Side-chain swaps in a nanobody designed against a DUF2200 protein

The target was a DUF2200 domain-containing protein from Lacticaseibacillus.

Target sequence: MTKSVGEMKMASIYALYLNKVRRKGRSQAELNAVLGWLTGWPEEELAALPETLTVAHFCDQAKWTTHADQISGMICGVRVEKVTDPLMRRVREMDKVVDELAKGRPIAKIIRSGQPN

Starting nanobody sequence: QVQLQESGGGLVQAGGSLRLSCAASGNIFGIAAMGWYRQAPGKEREFVAGINWDGIPDYADSVKGRFTISRDNAKNTVYLQMNSLKPEDTAVYYCAVVYLSDSVRGGDPDYWGQGTQVTVSS

A model of the two together, with the target as the first chain:
């Protein structure tokens, strides 16, 4: 069994996300746009995450969009909206939007309600 | 990155059994499904069996009833029990993992093992 998700390095998780979306024809810029919207982290910081930054600290420092609670559906065998642990719910929200990006969903549809223009 | 370590391949006579194992290590968070593909010489790599996080298996028709897939989520390990082996089961067997999505079949697996040879002699 691995360590809890909160003790994992966020840079390692980001690398898995990047590899996944690139294999599906999406760019790093698109990944950063979606994660930046969700987490409030600046794009340049997402591209240069310290290797020592844990998932728990990343999520703690994030300025989560007020629309994060609209993220729902199946991911990693669970429904995001049914995850009760606050840290795991944030992680599953990230997983879900990255999966949507990897499946080709337009960014405008990934970014939940309040989309300007 | 993720490392996948396969073991359990070898030479076996027709009608025999083998048990393959594949352990995942490294950045294993987000692995939703694990499974096996195989490739015989001159043929395309084909799906054999997959299993999602909840333990729900999926099998290619050619192996149903003979092969059983299982996983140990605590060890991040997937197993393939292969019974009643036939010469046509001869192939290199590849462990496969899928991040985020929960199906190995029809998907494009995110990581592959190095492969383990299974040879079934008559």
């Amino acid at each position: 069994m691995t360590k809890s998700v909160g003790e994992m390095k966020m840079a390692s998780i980001y690398a898995l996300y990047l590899n996944k979306v690139r294999r599906k024809g999406r760019s790093q810029a698109e990944l950063n746009a979606v994660l930046g919207w969700l987490t409030g982290w600046p794009e340049e910081e997402l591209a240069a995450l310290p290797e020592t930054l844990t998932v728990a600290h990343f999520c703690d420092q994030a300025k989560w969009t007020t629309h994060a609670d609209q993220i729902s559906g199946m991911i990693c065998g669970v429904r995001v909206e049914k995850v009760t642990d606050p840290l795991m719910r944030r992680v599953r929200e990230m997983d879900k939007v990255v999966d949507e990006l990897a499946k080709g969903r337009p960014i405008a549809k990934i970014i939940r309600s309040g989309q300007p223009n | 990155q993720v490392q996948l370590q396969e073991s359990g391949g070898g030479l076996v006579q027709a009608g025999g059994s083998l048990r393959l194992s594949c352990a995942a290590s490294g950045n294993i968070f987000g692995i939703a499904a694990m499974g096996w593909y195989r490739q015989a010489p001159g043929k395309e790599r084909e799906f054999v069996a997959g299993i999602n996080w909840d333990g729900i298996p999926d099998y290619a028709d050619s192996v149903k009833g003979r092969f059983t897939i299982s996983r140990d989520n605590a060890k991040n390990t997937v197993y393939l029990q292969m019974n009643s082996l036939k010469p046509e089961d001869t192939a290199v067997y590849y462990c496969a993992v899928v991040y985020l999505s929960d199906s190995v079949r029809g998907g494009d697996p995110d990581y592959w093992g190095q492969g383990t040879q299974v040879t079934v002699s008559s």

All structures and changes in binding described here were predicted, not measured.

In trial 1, with Tyr99→Phe and Asp108→Glu made in the binder's CDR3, binding was likely to be better than for the starting design. Phe99 kept the packing against target Leu16 and the backbone hydrogen bond to Lys20, and now also rested against Tyr17 and Lys20. Position 108 gave up its salt bridge to target Arg23 and only grazed Lys24. Fuller packing of the less polar ring was a plausible source of the gain, although the swaps were not separated. This design became the parent, the best so far and the basis for further swaps.

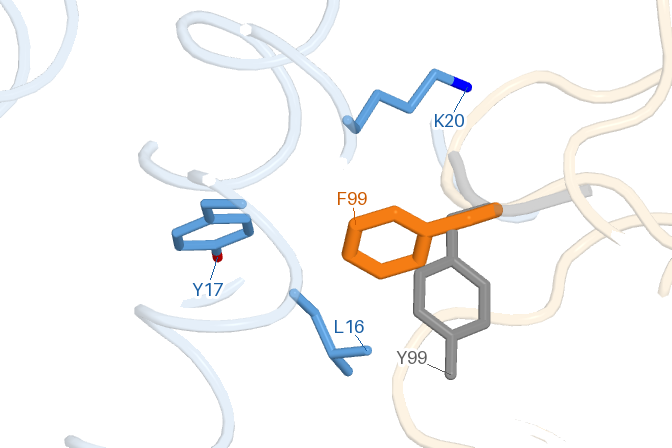
Tyr99→Phe, with the old side chain in gray, the new one in orange, and target Leu16, Tyr17 and Lys20 in blue. Here and below, any dashes link polar atoms that lie close in one sampled model; the description keeps to bonds found in a majority of the models.

Trial 2 combined Phe99→Tyr and Leu100→Gln in CDR3, which, per the model, probably lowered affinity sharply. The variant could not be placed reliably on the target. In the parent, Leu100 shared a main-chain hydrogen bond with target Cys76 and lay against Asp95, Val98 and Asp99, packing that a polar glutamine may have reproduced poorly.

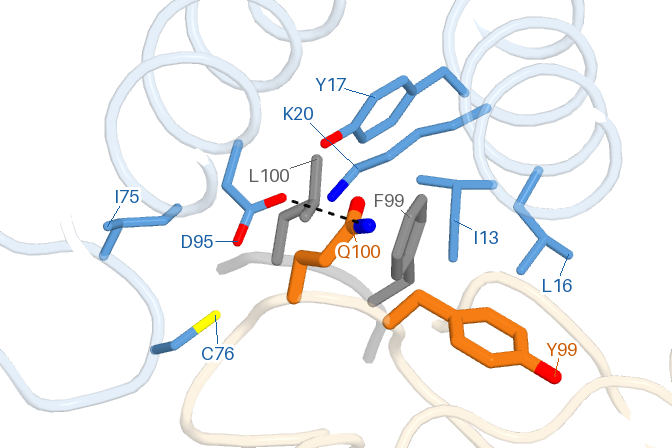
Leu100→Gln and Phe99→Tyr near target Leu16, Lys20, Cys76 and Asp95.

Carrying Asp54→Thr in CDR2 and Asp110→Trp in CDR3, the trial 3 binder was severely impaired in predicted binding relative to the parent. No dependable complex emerged. Asp54 had only brushed target Gly77, whereas Asp110 had formed a salt bridge with target Lys20, so replacing the latter charge with a bulky ring was the likelier cause.

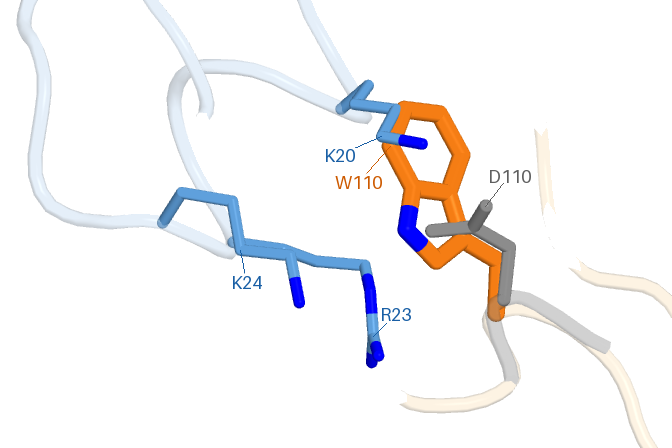
Asp110→Trp, overlaid on the parent's pose, beside target Lys20, Arg23 and Lys24.

In trial 4, Phe29→Leu in CDR1 with Asp110→Asn was computed to be strongly unfavorable, and the binding geometry was left uncertain. The parent's Phe29 had covered a largely hydrophobic target patch that included Val5, Met8, Ile13, Leu16, Tyr17 and Val91. Leucine offered less surface for that patch, and neutral asparagine could not form the salt bridge to target Lys20. Either change could have been responsible.

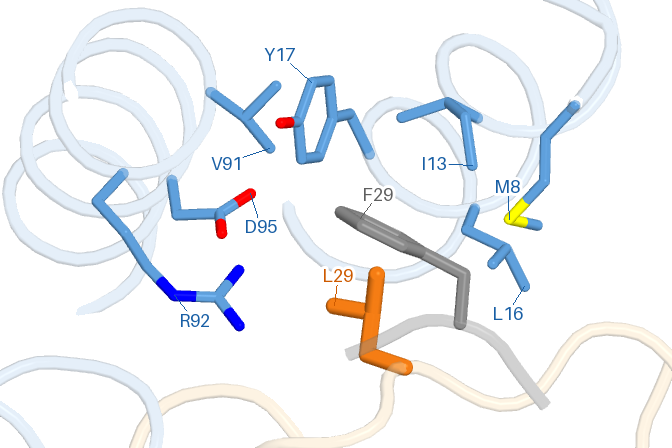
Phe29→Leu, overlaid on the parent's pose, among target Met8, Ile13, Tyr17 and Val91.

With Gly30→Leu in CDR1 and Asp102→Gly in CDR3 in place, the trial 5 binder was predicted to outperform the parent. Gly30 had scarcely reached target Cys76, whereas Leu30 settled against Ser4, Val5 and Met8. Position 102 stayed peripheral, near target Gly77. The binder shifted and CDR1 redistributed its contacts: Asn27 moved from target Leu16 to Met8, Ile28 gained target Leu16, Ile31 gained target Val5, and Phe29 lost target Val5 and Met8. Added hydrophobic contact probably helped, although removing the aspartate may also have contributed. Both swaps were carried forward.

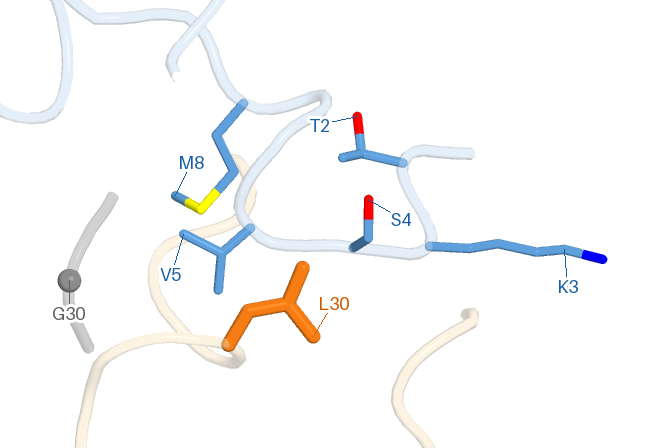
Gly30→Leu, with the old binder overlaid on the new pose, beside target Ser4, Val5 and Met8.

Trial 6 made Leu100→Trp alone, and the prediction read as a probable large loss in affinity. Leu100 had fitted among target Lys20, Asp95, Val98 and Asp99 while its backbone bonded to Cys76. The variant yielded no trustworthy placement, suggesting that this site could not accommodate an indole ring and that hydrophobicity alone was insufficient.

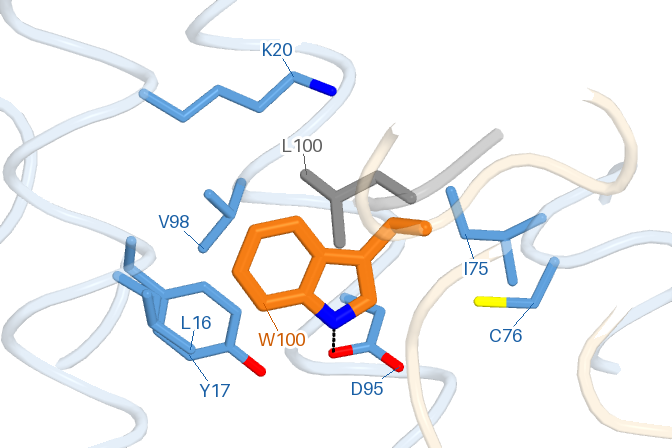
Leu100→Trp among target Lys20, Cys76, Asp95 and Val98.

When Phe99→Tyr was made alone in trial 7, binding was likely to be poorer than the parent's. Tyr99 retained the contact with target Leu16 and the backbone hydrogen bond to Lys20, adding packing against Lys20 and hydrogen bonds to Asn19 and the Lys20 backbone. Binder Trp53 also gained contact with target Met88. These additions did not explain the loss, though the new bonds may not have repaid the cost of stripping water from the hydroxyl. Phenylalanine was retained.

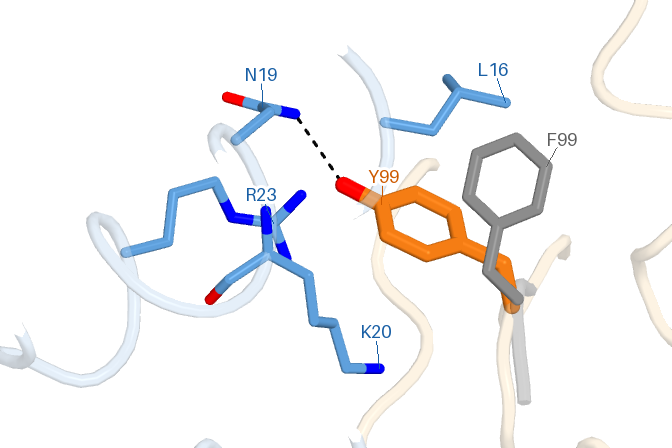
Phe99→Tyr beside target Leu16, Asn19 and Lys20.

Trial 8 paired Leu30→Ile with Leu100→Asp, which, according to the model, probably reduced affinity greatly. No reliable bound structure was obtained. Aspartate at position 100 would have put a negative charge beside target Asp95 and Asp99 while removing the leucine's packing. The β-branched isoleucine might also have fitted target Val5 and Met8 less well, but its share was unresolved.

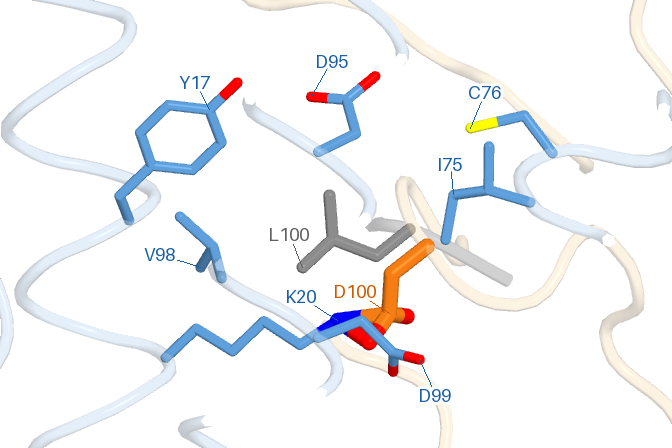
Leu100→Asp near target Asp95, Val98 and Asp99.

Carrying the CDR3 swaps Val98→Tyr and Gly102→Thr, the trial 9 binder was impaired in modelled binding relative to the parent. Val98 had lightly touched target Lys20, and Tyr98 found no consistent partner. Thr102 gained packing against target Met74, but the main-chain hydrogen bond to target Cys76 passed from binder Leu100 to Ser101, and Glu108 lost the salt bridge it had by then formed with target Lys24. The larger side chains may have disturbed the seating of the loop.

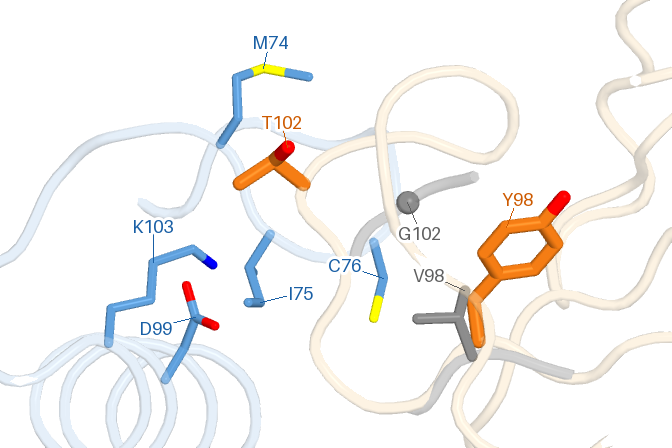
Gly102→Thr and Val98→Tyr, with the old binder overlaid on the new pose, shown with target Met74, Ile75 and Cys76.

In trial 10, Ser101→Leu in CDR3 was predicted to be highly unfavorable. Ser101 had sat loosely by target Cys76 and Gly77. In a shifted pose, Leu101 lay against target Lys20, Val98 and Asp99 and made a backbone hydrogen bond to Lys20. Binder Leu100 moved onto target Leu16, losing its Lys20 contact and its bond to Cys76. The new leucine appeared to compete with its neighbor for the same site.

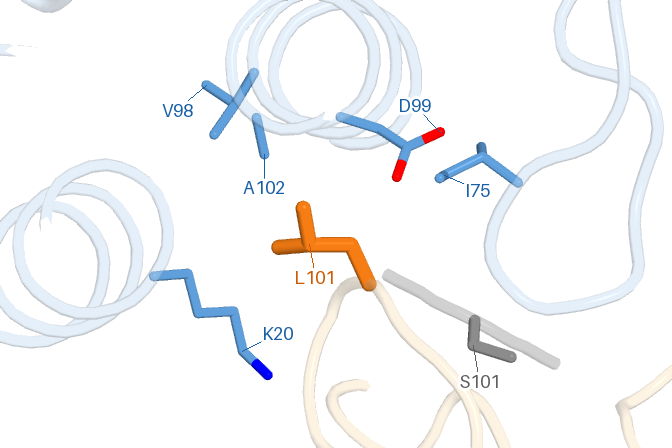
Ser101→Leu beside target Lys20, Val98 and Asp99.

With Asp110→Glu and Tyr111→Ser in place in CDR3, the trial 11 binder was expected to underperform the parent. Glu110 preserved the salt bridges to target Lys20 and Arg23, though not the packing against Arg23. Ser111 lost both the tyrosine's contact with target Leu16 and its hydrogen bond to Asn19. In CDR1, Leu30 gained a backbone hydrogen bond to target Arg92, while Ile31 left target Val5. Because the charge at position 110 was conserved, removal of the tyrosine seemed the more probable cause.

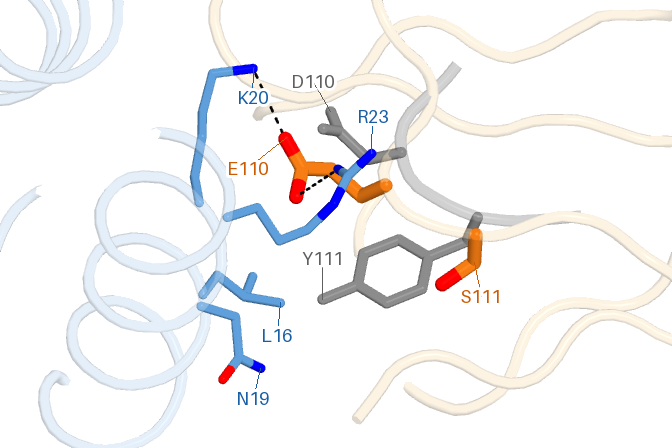
Asp110→Glu and Tyr111→Ser along target Leu16, Asn19, Lys20 and Arg23.

Trial 12 made Asn52→Arg alone in CDR2, and the prediction read as a probable gain in affinity. Asn52 had made no lasting contact, whereas Arg52 lay against target Gly77 and hydrogen-bonded to its backbone. Arginine's length and hydrogen-bond donors presumably let it engage a loop beyond the reach of asparagine, outweighing a lost contact between binder Ile31 and target Val5. This design became the parent.

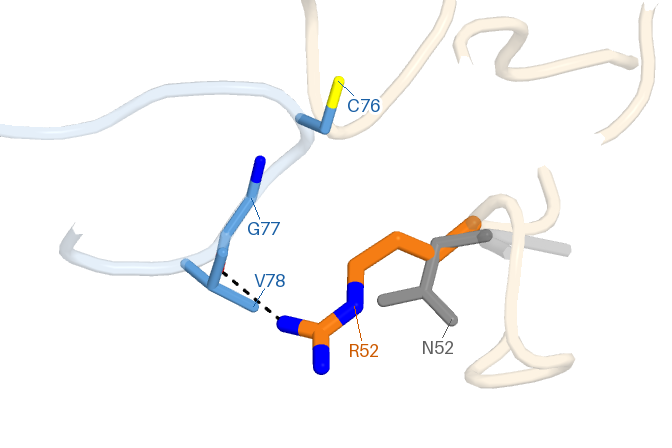
Asn52→Arg beside target Cys76, Gly77 and Val78.

When Trp53→Gln in CDR2 and Val98→Asp were made in trial 13, binding was likely to be poorer than the parent's. Trp53 had spanned target Cys76, Met88 and Arg92 and hydrogen-bonded to the Cys76 backbone, whereas Gln53 kept only the packing against Cys76. Asp98 gained a salt bridge to target Lys20 and Asp110 gained packing against target Arg23, while Asn27 lost target Met8. The new charge pair apparently did not compensate for losing the broad aromatic surface.

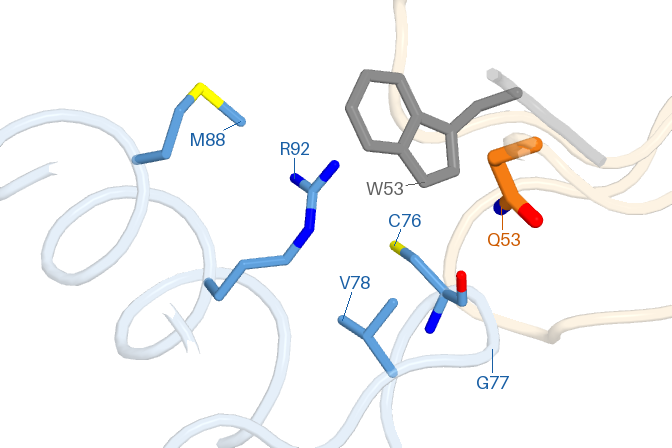
Trp53→Gln near target Cys76, Met88 and Arg92.

Trial 14 combined Gly102→Asp and Asp110→Ser, which, per the model, probably lowered affinity. Ser110 kept a backbone hydrogen bond to target Arg23 but lost the salt bridge and packing with Lys20. Asp102 made only glancing contacts, mostly with the target loop from Met74 to Gly77, and binder Arg52 and Leu100 lost their hydrogen bonds to that loop. The missing charge pair and the loosened hold on the loop were both plausible causes.

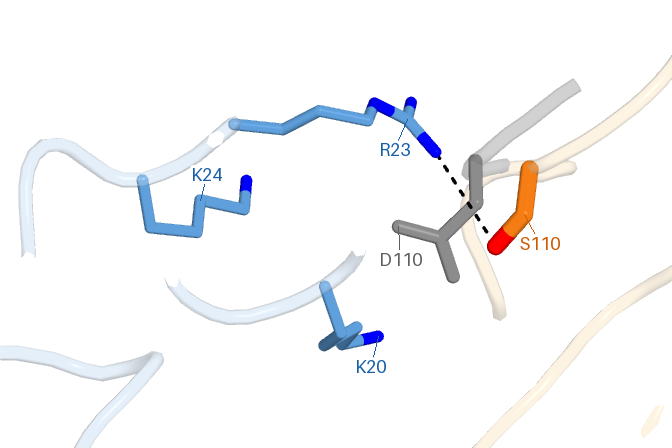
Asp110→Ser beside target Lys20, Arg23 and Lys24.

Carrying Ile31→Phe in CDR1 and Gly102→Val, the trial 15 binder was essentially unchanged in predicted binding. Position 31 exchanged target Leu16 and Tyr17 for Val5, Met8, Ile13, Val91 and Asp95, and Val102 rested against target Cys76. However, Arg52 lost its packing against target Gly77, and Leu100 its bond to target Cys76. Gains and losses may have cancelled, and the parent was kept.

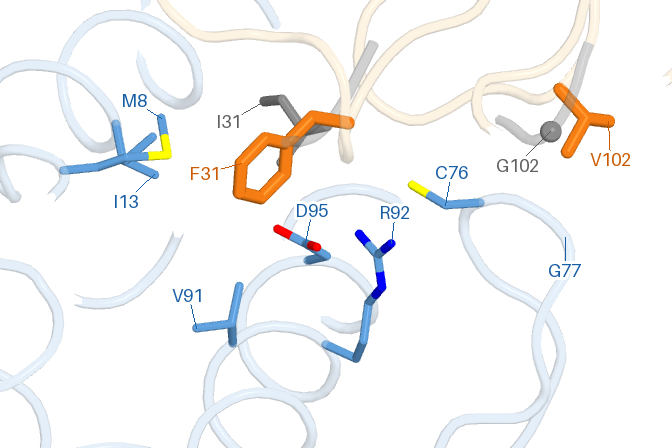
Ile31→Phe and Gly102→Val with target Met8, Ile13, Cys76 and Val91.

In trial 16, Leu30→Gln with Gly102→Ser was computed to be strongly unfavorable. Gln30 retained contact with target Val5, Met8 and Arg92 and added a hydrogen bond to the Lys3 backbone, but lost the leucine's packing against target Met88 and Val91. Ser102, like glycine, only skimmed target Cys76 and Gly77, yet Leu100 again lost its bond to Cys76. A polar amide probably suited the hydrophobic patch poorly, although an effect of serine on CDR3 could not be excluded.

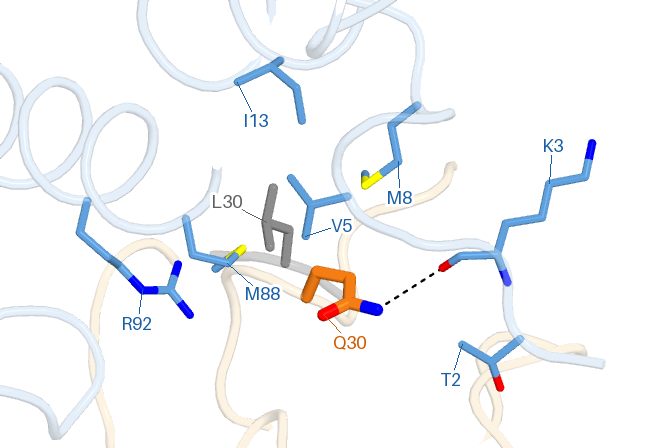
Leu30→Gln among target Lys3, Val5, Met8 and Met88.

The best design overall came from trial 12 and carried Gly30→Leu, Asn52→Arg, Tyr99→Phe, Asp102→Gly and Asp108→Glu. It was predicted to bind far better than the starting nanobody, and its interface was modelled with moderate confidence.

Final sequence: QVQLQESGGGLVQAGGSLRLSCAASGNIFLIAAMGWYRQAPGKEREFVAGIRWDGIPDYADSVKGRFTISRDNAKNTVYLQMNSLKPEDTAVYYCAVVFLSGSVRGGEPDYWGQGTQVTVSS

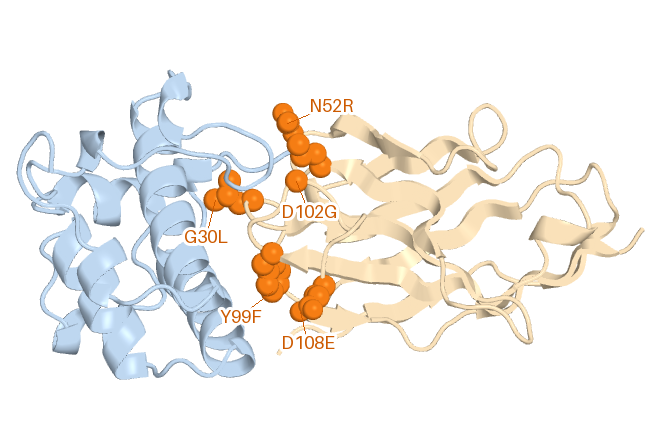
The final complex, with the target in pale blue, the binder in pale orange and the swapped side chains as orange spheres.

Taken together, the predictions favored well-fitted hydrophobic side chains against the target's helices: leucine at binder position 30 for target Val5, Met8, Met88 and Val91, phenylalanine at 99 for target Leu16, and leucine at 100 beside target Val98. They also favored hydrogen bonds from binder Arg52, Trp53 and Leu100 to the target backbone at Cys76 and Gly77, and an acidic side chain at 110 facing target Lys20. Aromatic residues at binder positions 29, 53 and 111 and glycine at 102 appeared worth keeping, although only positions 52, 99, 100 and 101 were tested by single swaps.

The changes to avoid, on these predictions, were a ring hydroxyl at binder position 99, a polar, charged or oversized residue at 100, a competing leucine at 101, a polar residue at 30, and loss of the charge at 110. Extra hydrogen bonds or salt bridges did not improve predicted binding in variants that also gave up hydrophobic packing at position 30 or 53.